User: The target is a bacterial chemotaxis phosphatase CheX-like domain-containing protein.

Target sequence: MAMQGMSYKSEIYKAAAETFEITCFLFPIEEEEVDNQSKEQLLLSNMKSMVEFSGATDGMVILTPSKSLLNAMAGNMLGIDEPNKDEKEEALCEVANIISGNIAPIFSKKGELCYISPPQLFSNGEKSTKNITNSLKETVRIFLDEGAADIEVHYQV

Starting nanobody, numbered sequentially: QVQLVESGGGLVQAGGSLRLSCAASGYNFEILYMGWFRQAPGKEREGVAAMYSSTGTTLYADSVKGRFTISRDKGKNTVYLQMDSLKPEDTATYYCAAVLRTSYGPYRLQWGQGTQVTVSS

Predicted starting complex, target first:
């Protein structure tokens, strides 16, 4: 039951979608509404975040927003039209923290505590320094009206 | 345990006004965002207005800009939605939502139970 990757994709998607909706007023659209070239270009972001979680299950959440999504997140959260790099980093960290806080409990049983780390930013081509032995990976892609994001969850089995 | 309680919904004539409130109550909690969302029958939920607690930054849907105003009281645990120049298209169930945490736990997403707003033509 806990080893079935398909059941976790739905919960991961929901946690991410609700976070973007509540914090940024960014709403999911169907993948069919996005052309294939735009899908590829939307995911060439240089900025990623990683949040570790621990407790009943150890893992990490990697959030990769497209450049357009990162801009929209920061703009909406801060009420500004052209966010700078520091403002984008701040917004990404905040969203990553919230998404991870709602994903980590998916891997816990009722009543179990879970803990998350502060977000760590990194860029394309760099790898997270965290290695998790005996882990599985789930990747969920979400399309939003201003861009796209990948949510990658690694969890120990 | 934190509760979100909406109030202020009702029936109003087009062109009229309503004020919704959302009170958060509980022990030892921190709110990062509070906002208003709505859902009409047969439609998807949409955002209406939100406020980031630490900066007071506000966000509005285009469909309500200039007509709706989000605000908060001095205690920062109650937000209001002043809805002016109401249209039949504003008819929906209005939900309060928040991003909050208790103690040093993760931030979580929480919804209120909703309050009905009906705008007659």
């Amino acid at each position: 039951m806990a080893m079935q990757g398909m059941s976790y994709k739905s919960e991961i998607y929901k946690a991410a979608a609700e976070t973007f909706e509540i914090t940024c007023f960014l709403f999911p659209i169907e993948e069919e509404e996005v052309d294939n070239q735009s899908k590829e270009q939307l995911l060439l972001s240089n900025m990623k975040s990683m949040v570790e979680f621990s407790g009943a299950t150890d893992g990490m959440v990697i959030l990769t927003p497209s450049k357009s999504l990162l801009n929209a997140m920061a703009g909406n959260m801060l009420g500004i039209d052209e966010p700078n790099k520091d403002e984008k980093e701040e917004a990404l960290c905040e969203v990553a923290n919230i998404i991870s806080g709602n994903i980590a409990p998916i891997f816990s049983k009722k009543g179990e505590l879970c803990y998350i780390s502060p977000p760590q930013l990194f860029s394309n081509g760099e790898k997270s320094t965290k290695n998790i032995t005996n882990s599985l990976k789930e990747t969920v892609r979400i399309f939003l009206d201003e861009g796209a994001a990948d949510i990658e969850v690694h969890y120990q089995v | 345990q934190v509760q979100l309680v909406e109030s202020g919904g009702g029936l109003v004539q087009a062109g009229g006004s309503l004020r919704l409130s959302c009170a958060a109550s509980g022990y030892n909690f921190e709110i990062l965002y509070m906002g208003w969302f709505r859902q009409a029958p047969g439609k998807e939920r949409e955002g209406v207005a939100a406020m980031y607690s630490s900066t007071g930054t506000t966000l509005y849907a285009d469909s309500v800009k200039g007509r709706f105003t989000i605000s908060r009281d001095k205690g920062k645990n109650t937000v209001y939605l002043q809805m002016d120049s109401l249209k039949p298209e504003d008819t929906a169930t209005y939900y309060c939502a928040a991003v909050l945490r208790t103690s040093y736990g993760p931030y979580r997403l929480q919804w209120g139970q909703g309050t009905q707003v009906t705008v007659s033509s």

Reply: Every structure and binding verdict here comes from prediction, not measurement.

User: In the binder's CDR2, T57 rests against target L78. What does T57N do?

Reply: Computed binding goes up sharply, and this mutant becomes the template. N57 hydrogen-bonds to the backbone of target N76 and lies against G79. Its amide probably suits this exposed main chain better than the shorter threonine.

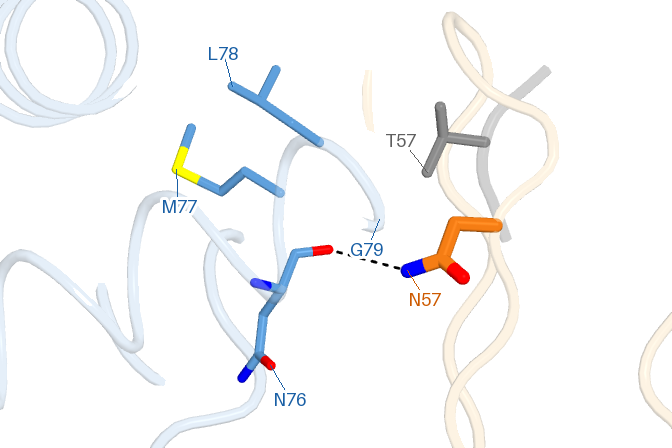
T57N beside target N76, L78 and G79, with the old side chain gray, the new one orange and target residues blue. The close-ups each come from a single predicted structure, whose polar contacts are dashed; some don't hold up in repeat predictions, and the text doesn't count them.

User: What about L59E+V99F+L109E? Binder L59 touches target F25 and N76, V99 touches I22 and I98, and L109 spans E18, T19, I22, I98 and N102.

Reply: The combination is predicted to be very damaging. The nanobody docks differently, with E59 at target K67 and S68, F99 on F143, and E109 paired with R141. Two new charges and a bulky ring probably fit the original, largely hydrophobic site poorly.

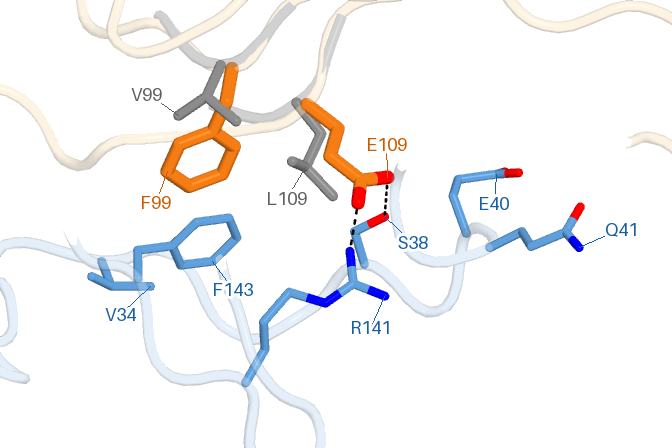
L109E and V99F near target S38, R141 and F143, with the template overlaid on the mutant's pose.

User: And T55G+R108I+L109I? Binder T55 contacts target L78, R108 grazes N102, and L109 lies among the helical residues around I22.

Reply: It is far inferior by the score. G55 and I108 find no lasting partner, and I109 keeps only target I22. Lost packing in both CDR2 and CDR3 is a plausible cause.

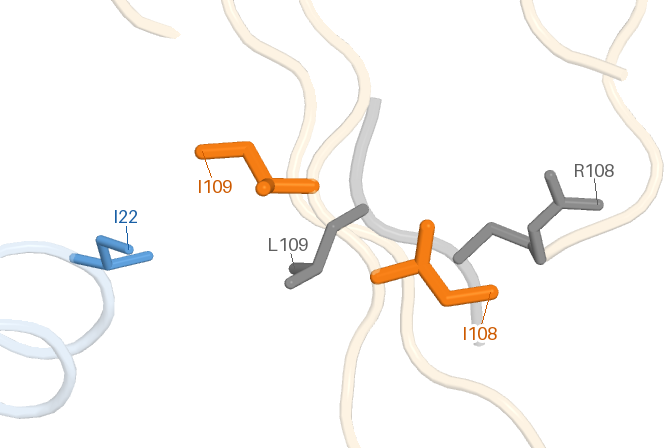
L109I and R108I with target I22, the template overlaid on the mutant's pose.

User: Suppose only that leucine, between target I22 and N102, changes: L109R?

Reply: Computed binding goes down steeply. No reliable pose emerges, so there are no contacts to interpret. A long, charged side chain may be hard to accommodate between these helices.

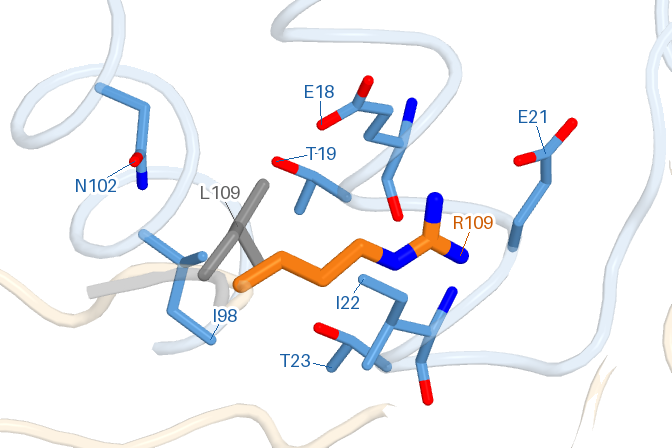
L109R laid onto the template's pose, near target E18, I22, I98 and N102.

User: How does Y52H+L109Q fare? Besides the same leucine, it replaces binder Y52, which touches target T23 and M77 and bonds to the T23 backbone.

Reply: The pair is computed to be strongly unfavorable. Q109 hydrogen-bonds to target A15, T19 and N102, but H52 has no stable contact and binder T55 leaves target L78. The loosened CDR2 may outweigh the new bonds, though neither mutation is isolated.

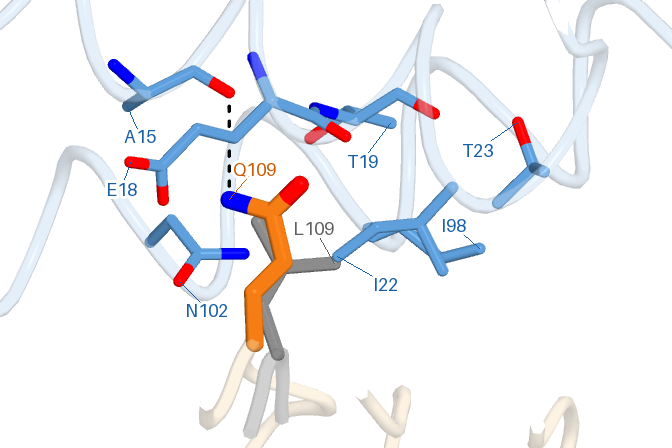
L109Q among target A15, T19, I22 and N102.

User: Take Y52N+T55R, replacing that tyrosine on target T23 and M77 and the threonine on target L78.

Reply: This is predicted to be advantageous, and both mutations join the template. N52 bonds to the backbone of target M77, and R55 to that of L78. Binder N57 also gains a bond to the M77 backbone. Together these probably fasten CDR2, although binder L109 loses some packing.

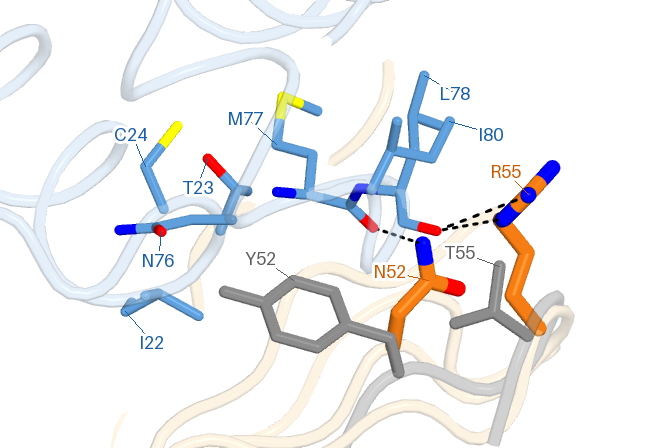
Y52N+T55R near target T23, M77 and L78.

User: What happens with L59R+Y104W? Binder L59 sits on target F25 and N76, while Y104 has no regular partner.

Reply: Computed binding is essentially unchanged, so the template stays. R59 touches the same residues, perhaps using its aliphatic stem as leucine would, and W104 remains unengaged.

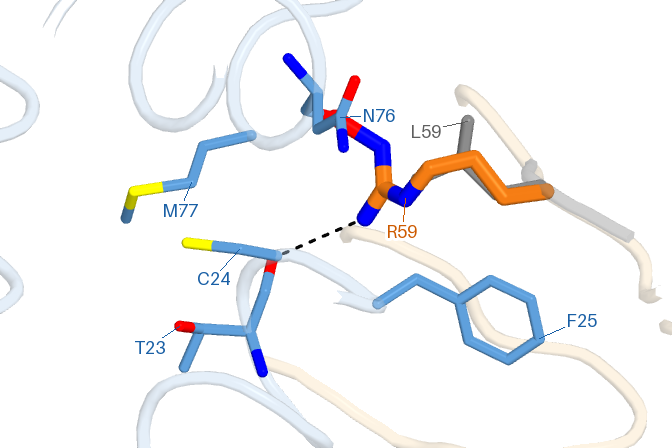
L59R beside target F25 and N76.

User: And N57L+L59Y+Y104W? Along with those two positions, it changes binder N57, which bonds to the target backbone at N76 and M77.

Reply: This mutant is inferior by the score. L57 leans on target L78 and G79, Y59 bonds to the N76 backbone, and W104 stays free. Leucine cannot reproduce the amide's hydrogen bonds, which may account for the decline.

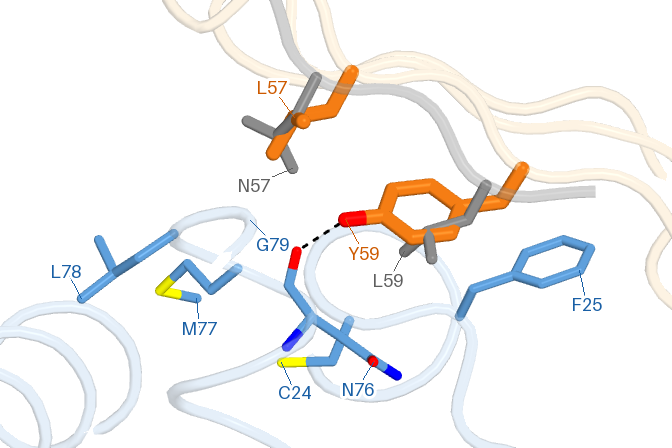
N57L and L59Y near target F25, N76, L78 and G79.

User: Binder L109 now touches target I98 and N102, with a backbone hydrogen bond to the latter. What does L109N give?

Reply: It is predicted to be tolerated, with no clear gain, and is not adopted. N109 adds hydrogen bonds to target T19 and N102 but leaves I98, while binder Y107 loses its backbone bond to N102. The gains and losses may cancel.

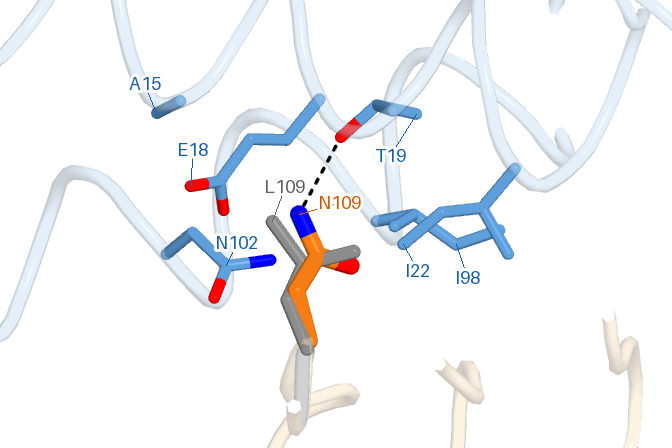
L109N among target T19, I22, I98 and N102.

User: Consider N52D+N57D+L59A. The binder's asparagines hold the target backbone around M77, and its leucine covers F25 and N76.

Reply: Computed binding drops a long way. Neither aspartate keeps a contact, A59 only brushes target F25, and binder R55 lets go of target L78. Aspartate lacks asparagine's hydrogen-bond donor, so it is probably a poor match for backbone carbonyls.

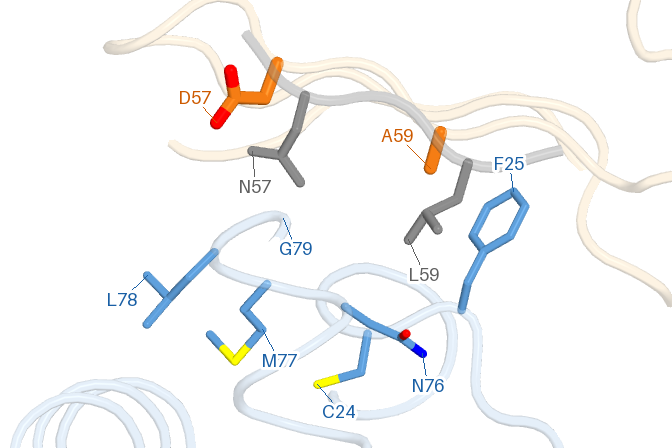
N57D and L59A near target F25, N76 and M77.

User: In CDR1, Y33 touches target T23 and M77 and hydrogen-bonds to E94. How about Y33M?

Reply: The mutation is computed to be unfavorable. M33 retains only target T23. Tyrosine seems to do two jobs here, filling space with its ring and reaching the glutamate with its hydroxyl.

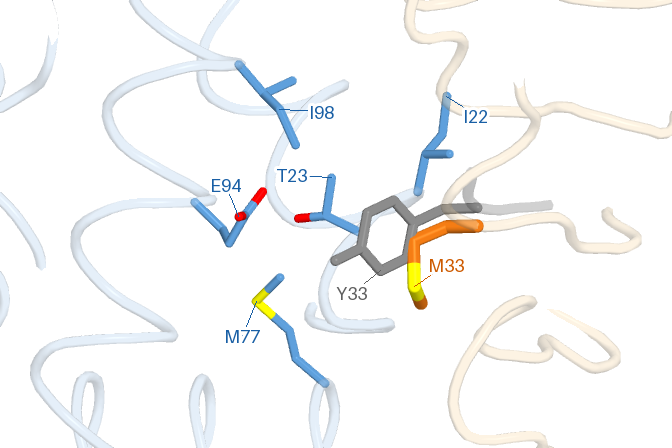
Y33M beside target T23, M77 and E94.

User: What of V99T+P106F? In CDR3, V99 meets target I22 and I98, and P106 lies on G101.

Reply: By the score it is level with the template, which is retained. T99 keeps target I98 and bonds to T23, while F106 just skims C114. Threonine's valine-like shape may help preserve the fit.

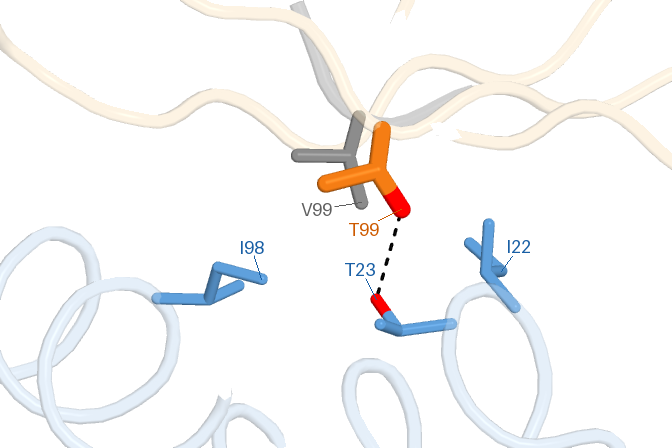
V99T among target I22, T23 and I98.

User: And A50S+N57T+Y107K? Binder A50 touches target F25, N57 bonds to N76 and M77, and Y107 rests on I98 with a backbone bond to N102.

Reply: These are predicted to be severely damaging. The complex has no dependable pose, so contacts cannot explain why. Undoing the earlier T57N is a reasonable suspect, but either other mutation could contribute.

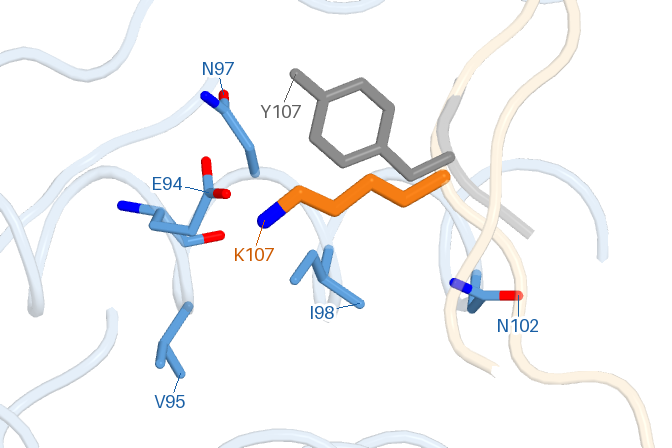
Y107K laid onto the template's pose, near target E94, I98 and N102.

User: How does L100V+P106N+L109N compare? Binder L100 has no persistent contact, P106 touches target G101, and L109 touches I98 and N102.

Reply: It is superior by the score and becomes the template. N106 bonds to the backbone of target C114, N109 bonds to T19 and N102, and V100 stays unengaged. Binder Y107 also reaches target I116, and R108 bonds to the G101 backbone. Since L109N alone is neutral, the gain probably involves the other mutations or their combination with it.

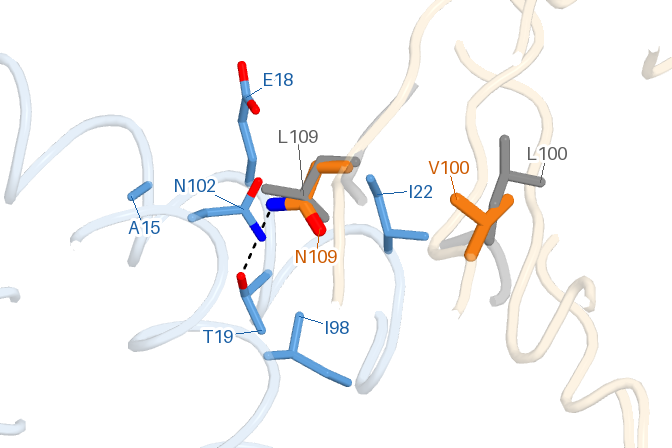
L109N and L100V, with target T19, I22 and N102.

User: What does N57D do by itself, where the binder's amide bonds to target N76 and M77?

Reply: Computed binding goes down. D57 merely grazes target M77 and L78, and binder N52 loses its bond to M77 too. The side chain's size hardly changes, which points to the missing donor or the added negative charge.

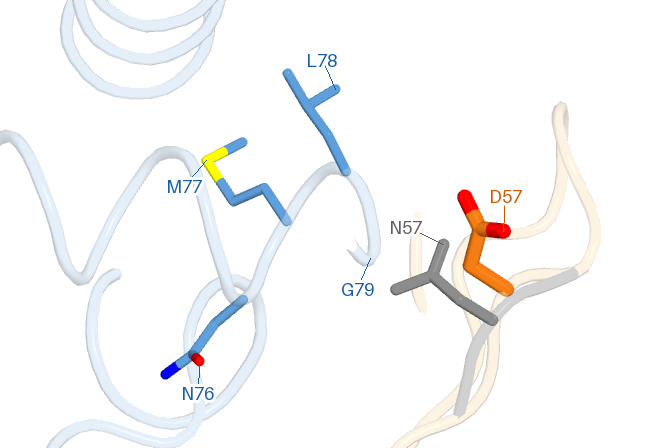
N57D beside target N76, M77 and L78.

User: And N57R+N109L? It replaces that same amide and binder N109, which bonds to target T19 and N102.

Reply: The pair is computed to be unfavorable. R57 bonds to the target backbone at G75 and I80 and forms a salt bridge with D81, while L109 touches A15, E18 and N102. Leucine and asparagine compare evenly at 109 in an earlier template, so arginine's departure from N76 and M77 is the likelier cause.

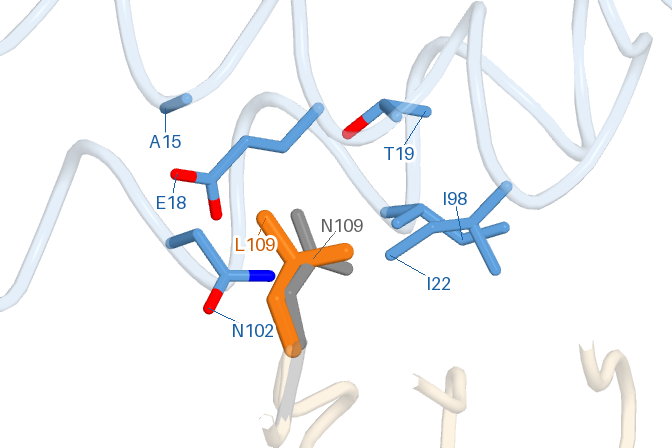
N109L among target A15, E18, T19 and N102.

User: What about N52L+N106F? These binder asparagines bond to the target backbone at M77 and C114, respectively.

Reply: It is predicted to be damaging. L52 settles against target T23, C24 and N76, and F106 against C114 and Y115, but both backbone bonds disappear. The added packing apparently does not compensate.

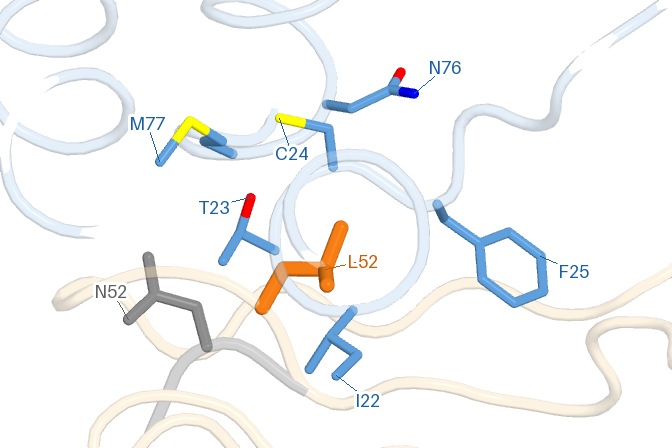
N52L near target T23, C24, N76 and M77.

User: Which design comes out best, and what does this target want from a binder?

Reply: The best carries Y52N+T55R+T57N+L100V+P106N+L109N, with a confidently modelled interface and computed binding far above that of the start.

Its sequence: QVQLVESGGGLVQAGGSLRLSCAASGYNFEILYMGWFRQAPGKEREGVAAMNSSRGNTLYADSVKGRFTISRDKGKNTVYLQMDSLKPEDTATYYCAAVVRTSYGNYRNQWGQGTQVTVSS

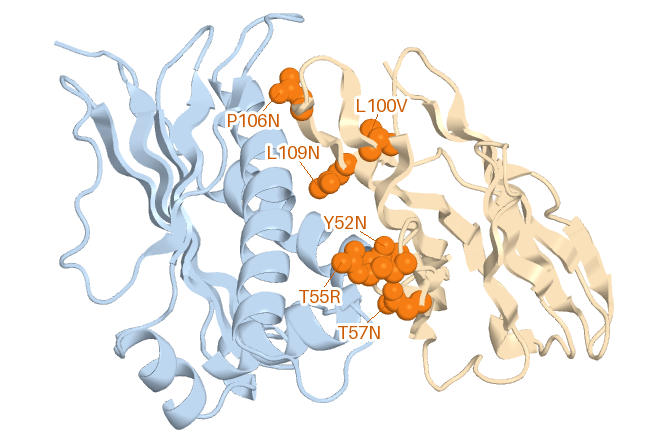
The final complex, with the target pale blue, the binder pale orange and the side chains that differ from the start as orange spheres.

The predictions favor hydrophobic packing bordered by hydrogen bonds to the target's backbone. Binder F37, A97, V99 and W111 surround target I22, A50 and L59 cover target F25, and Y33, V99 and Y107 meet target I98. Binder R45 pairs with target E21.

The clearest preferences in the binder are asparagine at 57, facing target N76 and M77, and tyrosine at 33, reaching target E94. Binder N52, R55 and N106 are favored as parts of combinations. Position 109 accepts leucine or asparagine, and arginine at 59 and threonine at 99 appear tolerable.

The predictions argue against aspartate at 57, methionine at 33 and arginine at 109. Less directly, they also discourage acidic residues elsewhere in CDR2, and trading its backbone-binding amides for hydrophobic side chains.